Biochemist: Which surface does this nanobody cover on its target, the Activator of HSP90 ATPase from Kaistia?

The target sequence is: MKDLPSLTLKRQIKASPARIFKAWTDPAKLVHWFGPRETEEGSVVAETDLRVGGAYNIRFRSSDGREHGASGVYQEVVPDEKLVFTWTWLEMPEMPTLMTITLRGEEGGTMLTLTHALLADEATVASHRDGWEGAIDKLERFVTRGAKK

The starting binder is: EVQLLESGGGLVQPGGSLRLSCAASGFTFSKYAMSWVRQAPGKGPEWVSGIYSGRNQKYYARSVKGRFTISRDNSKNTLYLQMNSLRAEDTAVYYCARMRPFFFSPRPRDSSAYRGQGTLVTVSS

A model of the two together, with the target as the first chain:
């Protein structure tokens, strides 16, 4: 297990930990930012049962018309601080991986750390690093520009 | 350039066995997870089995679990699929592929760069 590839991304985001946590955990928020840059507008569907042992499901359509999805189970839920959840792709339903999100409040914002672990090889790491970079750019725009009211 | 060449397909009766091979070149085979994908006539691709770049983790679609065995020989850059207790519904073209979840790679690409041309398995009495 320790020998399997993983990726880690860090991003300082000028928003509170609570705002970022809600963006990751509320389906009404996820539909506005989730997915790679090429996600078809309005195609994200999300369901979450935010508790340890609760399930989540996220789906979206890419610009080429293909459906994508991931599902899993929350293993840790620490409000405004940490999420740990399993991650299984729609197209490879027997290959669980592990996501960890941590949020550390600091002056002027939050340091977000994202880890995607138990990946099958370095090519999967590279593609998912690139994809998560794009998704985190959208998250940052969502939590720093949008929904203030 | 990545090349994958499948072989070992053929015509077999129900209950029979076949062993598929996939010769890989153009990349460091031992560092990549590999998979078998099949496509039956008139149907879309179906993931069959995967093996991680580490040697201990093998996964199977429910429809083939207990009947099919994936393996790899990193010294020969070769992936294998042992298919036992074959059924008519196993009839398909079988492709060797580098494992690739498409979640963050949705753009159309030449998928032949990541899979071979396939080998036909026909299960018929």
């Amino acid at each position: 297990m320790k020998d399997l590839p993983s990726l880690t991304l860090k991003r300082q985001i000028k928003a509170s930990p609570a705002r970022i946590f809600k963006a990751w955990t509320d389906p009404a928020k996820l539909v506005h930012w989730f997915g790679p840059r090429e996600t078809e507008e309005g195609s994200v569907v999300a369901e979450t049962d935010l508790r340890v042992g609760g399930a989540y499901n996220i789906r979206f359509r890419s610009s080429d018309g293909r459906e994508h999805g991931a599902s899993g189970v929350y293993q840790e839920v620490v409000p405004d601080e940490k999420l740990v959840f399993t991650w299984t792709w729609l197209e490879m339903p027997e290959m669980p991986t592990l996501m960890t999100i941590t949020l550390r409040g600091e002056e002027g914002g939050t340091m977000l750390t994202l880890t995607h672990a138990l990946l099958a090889d370095e090519a999967t790491v590279a593609s998912h690093r690139d994809g998560w970079e794009g998704a985190i750019d959208k998250l940052e725009r969502f939590v720093t520009r949008g929904a203030k009211k | 350039e990545v090349q994958l060449l499948e072989s070992g397909g053929g015509l077999v009766q129900p209950g029979g066995s076949l062993r598929l091979s996939c010769a890989a070149s153009g990349f460091t085979f031992s560092k990549y997870a590999m998979s078998w994908v099949r496509q039956a006539p008139g149907k879309g691709p179906e993931w069959v089995s995967g093996i991680y770049s580490g040697r201990n983790q093998k996964y199977y679609a429910r429809s083939v679990k207990g009947r099919f065995t994936i393996s790899r020989d990193n010294s020969k850059n070769t992936l294998y699929l042992q298919m036992n207790s074959l059924r008519a519904e196993d009839t398909a073209v079988y492709y060797c592929a580098r494992m690739r979840p498409f979640f963050f790679s949705p753009r159309p690409r030449d998928s032949s760069a990541y899979r071979g041309q396939g080998t036909l398995v026909t299960v018929s009495s």

Structural biologist: It covers an aromatic patch formed by strands and a helix, along with neighbouring loops. The binder's CDR3 lies across the patch, while its CDR1 and CDR2 meet the target around Ala120. Numbering is sequential along each chain. All structures and binding effects here are computed predictions, not laboratory measurements.

Biochemist: In the first round, is binding gained or reduced with p.Tyr32Phe/p.Pro106Ala in the binder?

Structural biologist: Reduced, by prediction, so the starting design remains the current lead. Binder Tyr32 rests on target Ala123, and binder Pro106 on target Ser62 and His68. The variant cannot be placed reliably, leaving it unclear whether the lost hydroxyl or a looser loop matters.

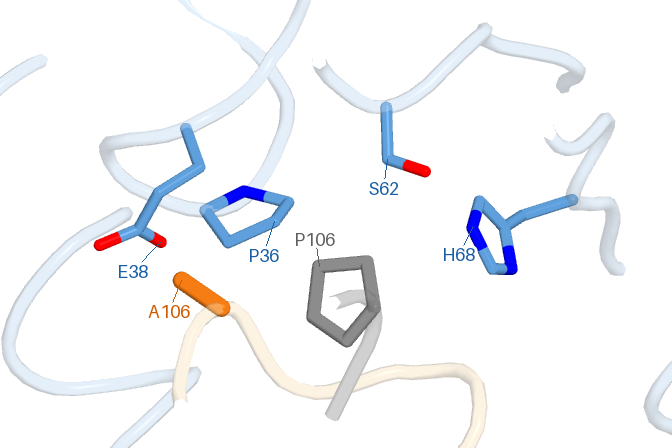
The p.Pro106Ala site overlaid on the earlier pose, with the old side chain gray, the new one orange, and target residues including Ser62 and His68 blue. Only one of the repeated predictions is pictured each time, with dashes for its possible hydrogen bonds; only those that persist from model to model count as bonds in the text.

Biochemist: Would you call p.Tyr52Pro/p.Pro101Gln/p.Pro106Val a stronger or weaker binder?

Structural biologist: Stronger in the model, and it becomes the current lead. Binder Pro52 keeps target Leu4 and Ala120 but loses Met95. Binder Gln101 trades target His128 for Met95, while binder Val106 only grazes target Ser63. Framework Trp47 also loses target Glu94, so the contacts offer no obvious reason for the gain.

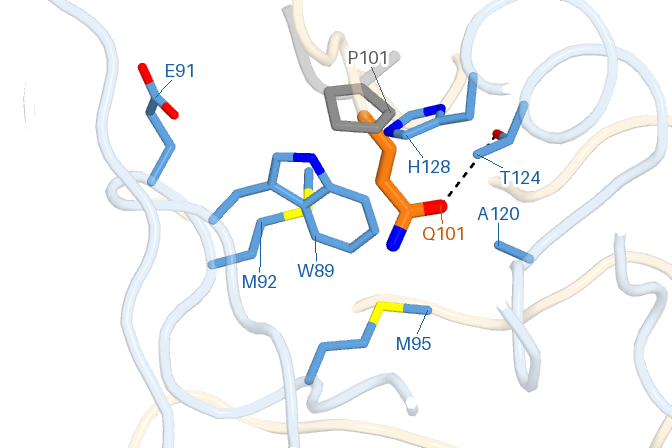
The p.Pro101Gln site among target Trp89, Met92, Met95, Thr124 and His128.

Biochemist: Which way does binding move with p.Phe103Gln/p.Phe104His/p.Val106His?

Structural biologist: Sharply downward, the prediction says. In the current lead, both phenylalanines press against target Trp87, Gly131 and Trp132, and binder Phe104 also reaches target Phe34, Gly35 and Pro36. No dependable complex emerges for the variant. More polar side chains probably suit this oily surface poorly.

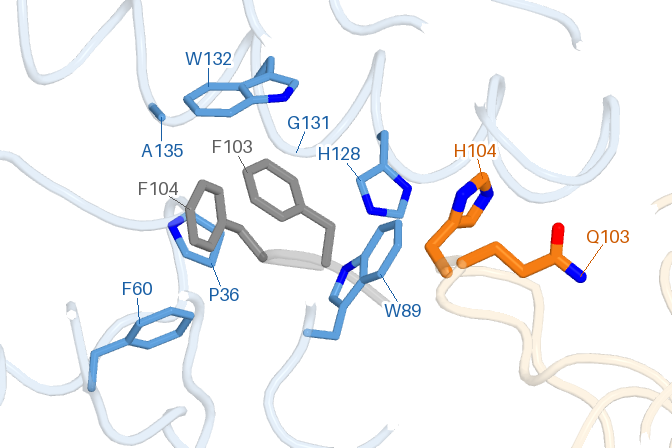
Overlay of p.Phe103Gln/p.Phe104His on the earlier pose, near target Pro36, Trp89 and Trp132.

Biochemist: Does p.Lys31Asp/p.Phe103Leu impair binding?

Structural biologist: Yes, predicted binding is badly impaired. Binder position 31 only brushes target Asp121 either way. Binder Leu103 keeps target Trp87 and adds Trp89, but gives up His128, Gly131 and Trp132. Hydrophobicity without a broad ring may be insufficient, although the charge reversal beside an acidic target residue could contribute.

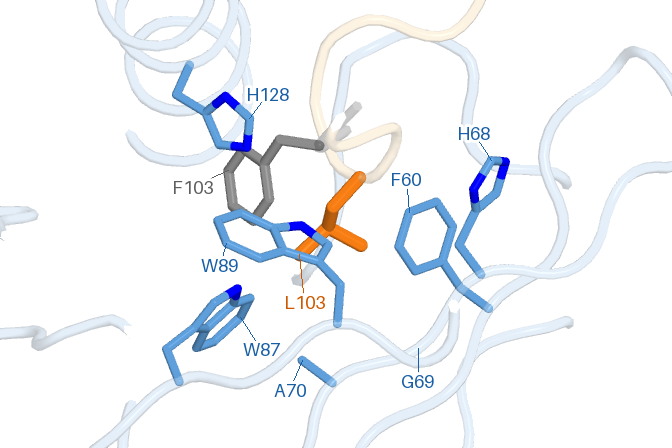
The p.Phe103Leu site beside target Trp87, Trp89 and His128.

Biochemist: Does p.Tyr59Val/p.Ser105Leu still hold onto the target as well as before?

Structural biologist: No, it is expected to hold far less well. Binder Tyr59 lies against target Met95, while binder Ser105 skims target Glu38 and Ser127. Valine may be too short to reach the methionine, but the variant's placement is too uncertain to confirm that.

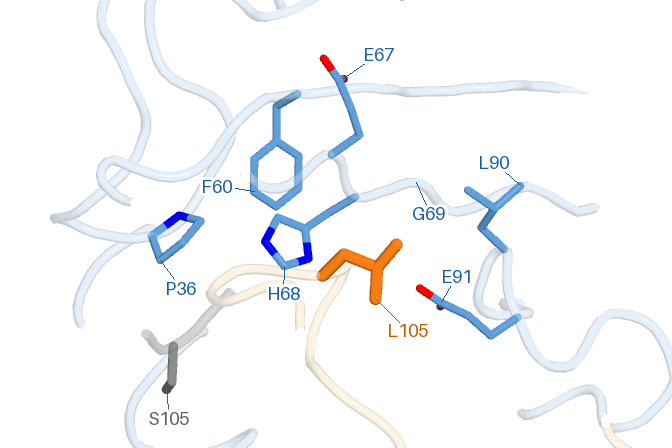
Overlay of p.Ser105Leu on the earlier pose, with target Pro36, His68 and Glu91.

Biochemist: Is binding gained or reduced with p.Tyr32Leu/p.Tyr59Asn?

Structural biologist: Greatly reduced in the prediction. The binder loses the rings that meet target Ala123 and Met95, and no trustworthy pose remains. Aromatic rings pair well with methionine, so asparagine is plausibly a poor substitute, though either mutation could be responsible.

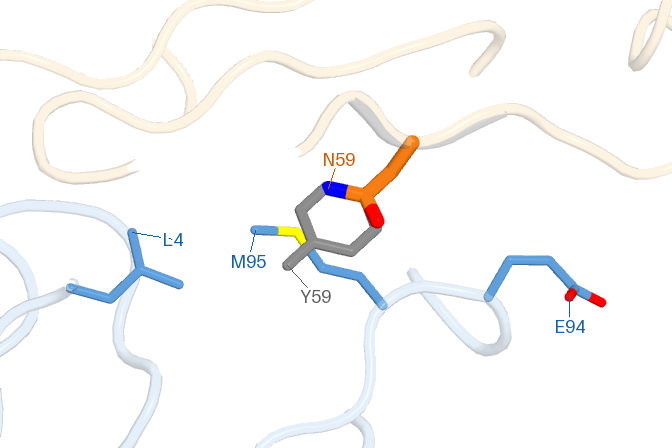
Overlay of p.Tyr59Asn on the earlier pose, near target Leu4, Glu94 and Met95.

Biochemist: Would p.Arg55Gln/p.Tyr59Leu make a stronger or weaker binder?

Structural biologist: Much weaker, as modelled, with no reliable placement. Binder Arg55 has no consistent partner, so suspicion falls on losing binder Tyr59 against target Met95. Leucine is hydrophobic but lacks the flat face. An effect of removing arginine's charge remains possible.

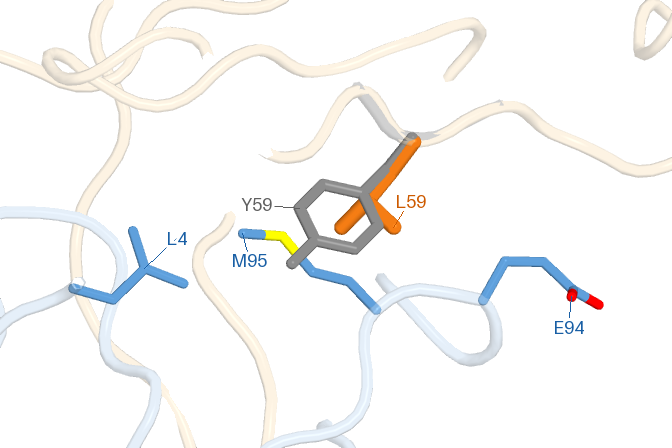
Overlay of p.Tyr59Leu on the earlier pose, near target Leu4, Glu94 and Met95.

Biochemist: In which direction does p.Gln101Pro/p.Val106Pro take binding?

Structural biologist: Upward, by prediction, making this the current lead. Binder Pro101 regains target His128 in place of Met95 and keeps Trp89, Met92 and Thr124. Binder Pro106 makes no lasting contact. The prolines may shape CDR3, where Phe103 now sits against target Phe34, Phe60, His68, Ala70, Trp87 and Trp89. Both mutations are reversions, leaving only p.Tyr52Pro, which therefore accounts for the advantage over the start.

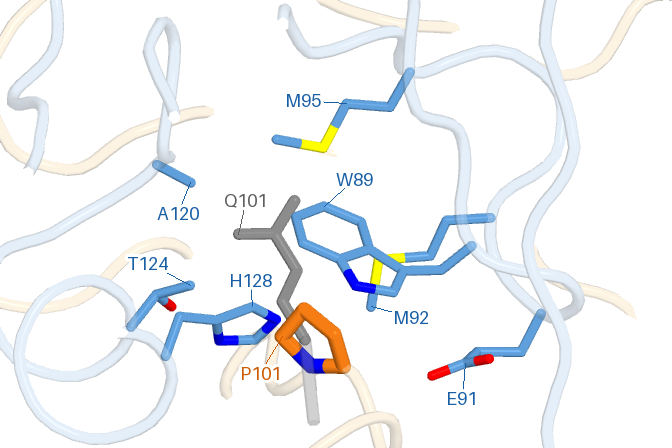
The p.Gln101Pro site among target Trp89, Met92, Thr124 and His128.

Biochemist: Is binding impaired by p.Pro101Tyr/p.Phe103Ser?

Structural biologist: Yes, severely, in the model. Binder Tyr101 adds target Met95 and Ala120, and binder Phe104 picks up target Phe34, Gly35 and Phe60. Binder Ser103 hydrogen-bonds to the backbone of target Gly69 but retains only Trp89 from the ring's partners. The new contacts apparently cannot offset the lost aromatic packing or loop rigidity.

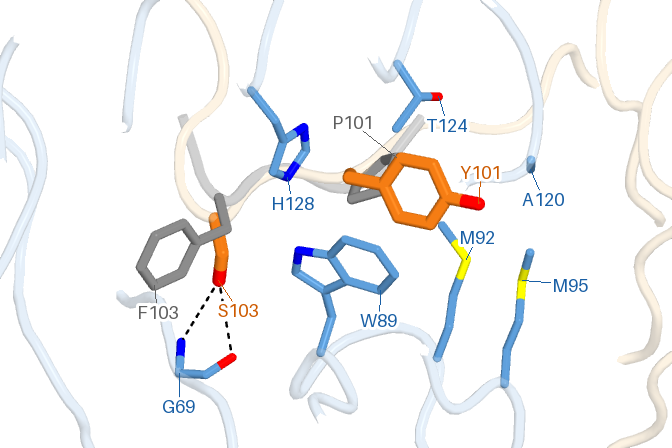
The p.Pro101Tyr/p.Phe103Ser sites with target Gly69, Trp89, Met95 and Ala120.

Biochemist: Does p.Pro101Gln/p.Phe103Tyr hold on as well as the current lead?

Structural biologist: No, its computed grip is far poorer. Binder Gln101 keeps only target Thr124 and adds a backbone hydrogen bond to Ser127. Binder Tyr103 leaves the aromatic cluster for target Glu91. Since glutamine is tolerated in an earlier lead, I suspect tyrosine's hydroxyl is hard to bury there.

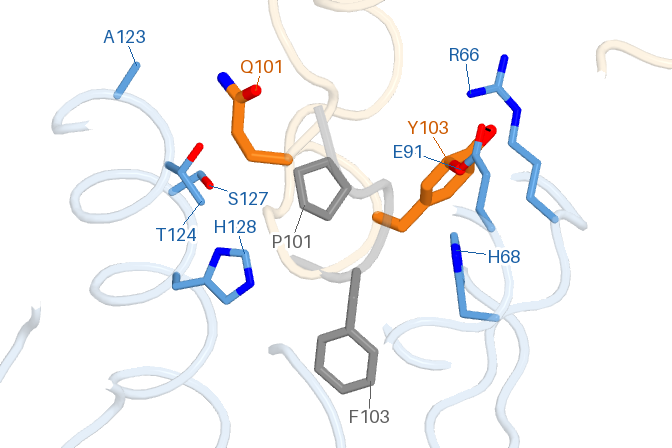
The p.Pro101Gln/p.Phe103Tyr sites with target Glu91, Thr124 and Ser127.

Biochemist: With p.Pro52Tyr/p.Phe103Leu/p.Phe104Val, is binding gained or reduced?

Structural biologist: Heavily reduced, by prediction, and the pose is uncertain. This undoes the favourable proline and shrinks both CDR3 anchors, including Phe104, which covers target Pro36, His128, Gly131 and Trp132. Smaller aliphatic side chains probably leave that space underfilled.

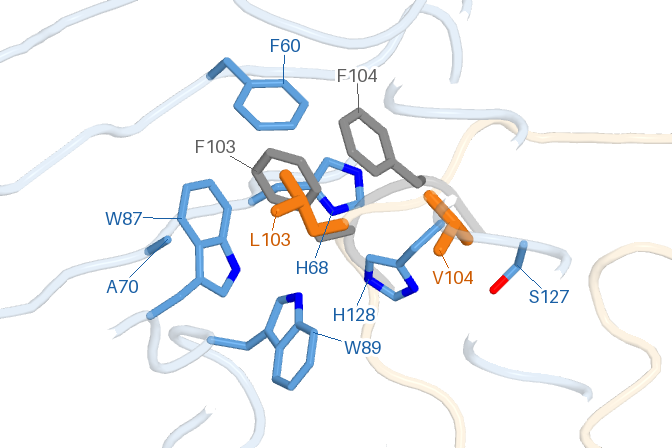
The p.Phe103Leu/p.Phe104Val sites with target Phe60, Trp87, Trp89 and His128.

Biochemist: Would p.Tyr59Ile/p.Pro101Glu/p.Phe102Asp be stronger or weaker?

Structural biologist: Far weaker, the model suggests, with no convincing complex. Binder Phe102 leans on target Glu91 and makes a backbone hydrogen bond to it, so aspartate could bring repulsion. Binder Glu101 would put charge beside target Trp89 and Met92, and the ring against target Met95 disappears too.

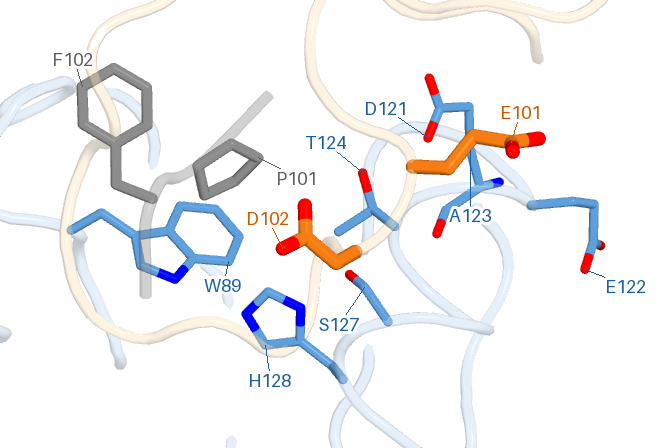
Overlay of p.Pro101Glu/p.Phe102Asp on the earlier pose, with target Trp89, Thr124 and His128.

Biochemist: Which way does binding shift with p.Ser53Trp/p.Gly54Trp?

Structural biologist: Steeply downward, as computed. Binder Ser53 hydrogen-bonds to the backbone of target Ala120 through both its backbone and its side chain, while binder Gly54 has no regular partner. The variant has no reliable pose, but the tryptophans remove that hydroxyl and may crowd this close approach.

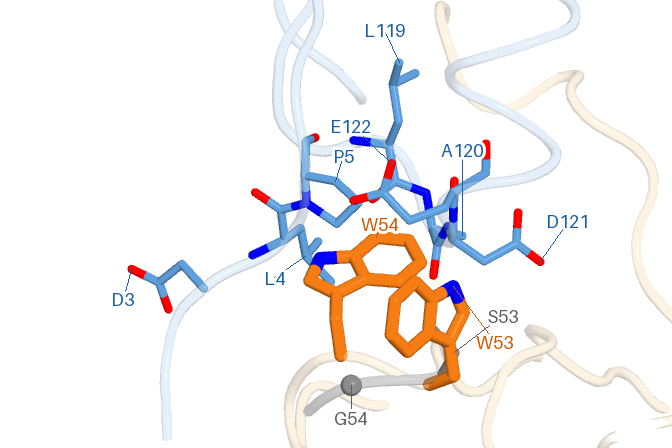
Overlay of p.Ser53Trp/p.Gly54Trp on the earlier pose, near target Asp3, Leu4 and Ala120.

Biochemist: Does p.Gln57Met/p.Phe103Asp impair binding?

Structural biologist: Yes, a large loss is predicted, without a dependable placement. Binder Gln57 only grazes target Leu4. The likelier cause is binder Asp103, which would bury a charge among target Phe34, Phe60, Trp87 and Trp89.

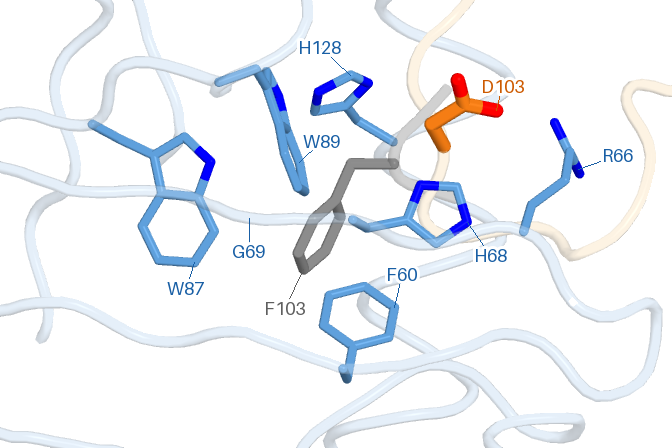
The p.Phe103Asp site with target Phe60, Trp87 and Trp89.

Biochemist: Does p.Gly54Ile/p.Ser105Asn still hold on as well?

Structural biologist: Yes, and even better by prediction, so it becomes the current lead. Binder Ile54 lightly touches target Asp3, where glycine has no stable contact. Binder Asn105 brushes target Ser127 just as serine does. Such faint contacts do not explain the gain, and neither mutation can be credited alone.

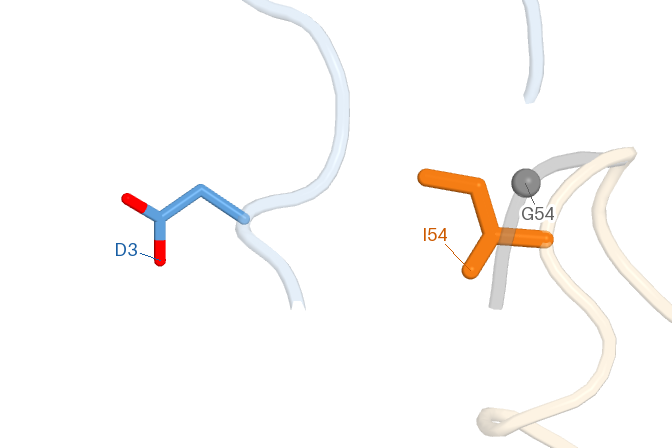
The p.Gly54Ile site beside target Asp3.

Biochemist: Is binding gained or reduced with p.Tyr59Leu/p.Phe103Tyr/p.Phe104Tyr?

Structural biologist: Greatly reduced in the model, and the binder docks differently. Its residue 59 moves from target Met95 to Val125 and Ala126. Both new tyrosines abandon the phenylalanine sites: binder Tyr103 makes a backbone hydrogen bond to target Ser127, and binder Tyr104 meets target Met92. Again, hydroxyls may fit the patch poorly.

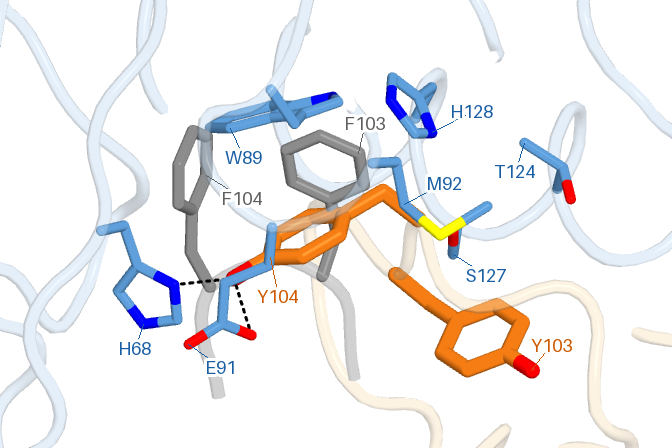
The p.Phe103Tyr/p.Phe104Tyr sites, with the old binder overlaid on the new pose, near target Met92 and Ser127.

Biochemist: Would you call p.Pro52Tyr/p.Phe103Leu/p.Phe104Pro stronger or weaker?

Structural biologist: Much weaker, by prediction, so the current lead stands. The binder loses Pro52 and the rings facing target Trp87 and Trp132. Proline at binder position 104 might also distort the loop, though no credible pose shows this.

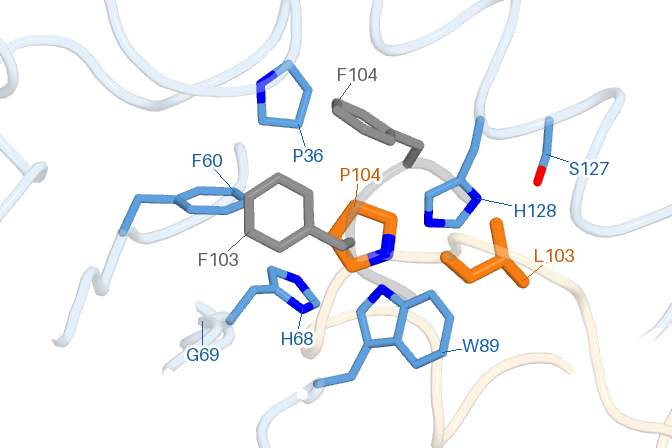
Overlay of p.Phe103Leu/p.Phe104Pro on the earlier pose, with target Pro36, Phe60, Trp89 and His128.

Biochemist: Which design comes out best overall?

Structural biologist: The one carrying p.Tyr52Pro/p.Gly54Ile/p.Ser105Asn. It is predicted to bind far better than the start, with a confidently modelled interface.

Its sequence is: EVQLLESGGGLVQPGGSLRLSCAASGFTFSKYAMSWVRQAPGKGPEWVSGIPSIRNQKYYARSVKGRFTISRDNSKNTLYLQMNSLRAEDTAVYYCARMRPFFFNPRPRDSSAYRGQGTLVTVSS

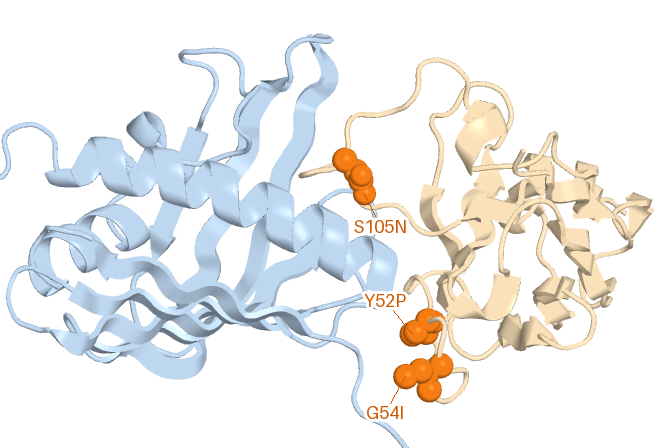
The whole final complex, with the target pale blue, the binder pale orange and the p.Tyr52Pro/p.Gly54Ile/p.Ser105Asn side chains as orange spheres.

Biochemist: So what does this target want from a binder?

Structural biologist: The predictions favour a hydrophobic CDR3 core. That means binder Pro101 against target Trp89, Met92 and His128, binder Phe103 among target Phe34, Phe60, Trp87 and Trp89, and binder Phe104 against target Pro36 and Trp132. Binder Phe102 adds packing and a backbone hydrogen bond at target Glu91.

Around that core, they favour binder Tyr59's ring on target Met95, a compact binder Pro52 by target Leu4, and a small binder Ser53 bonding to target Ala120. Binder Arg62 forms a salt bridge with target Glu94, though no round tests it. Binder positions 54 and 105, at the rim, accept isoleucine and asparagine together.

They disfavour smaller, polar or charged replacements for binder Phe103 and Phe104, even tyrosine, along with losing Tyr59, placing acids at 101 and 102, or putting tryptophans at 53 and 54. Because every round combines mutations, these preferences are mostly inferences, best supported at binder positions 103, 104 and 59.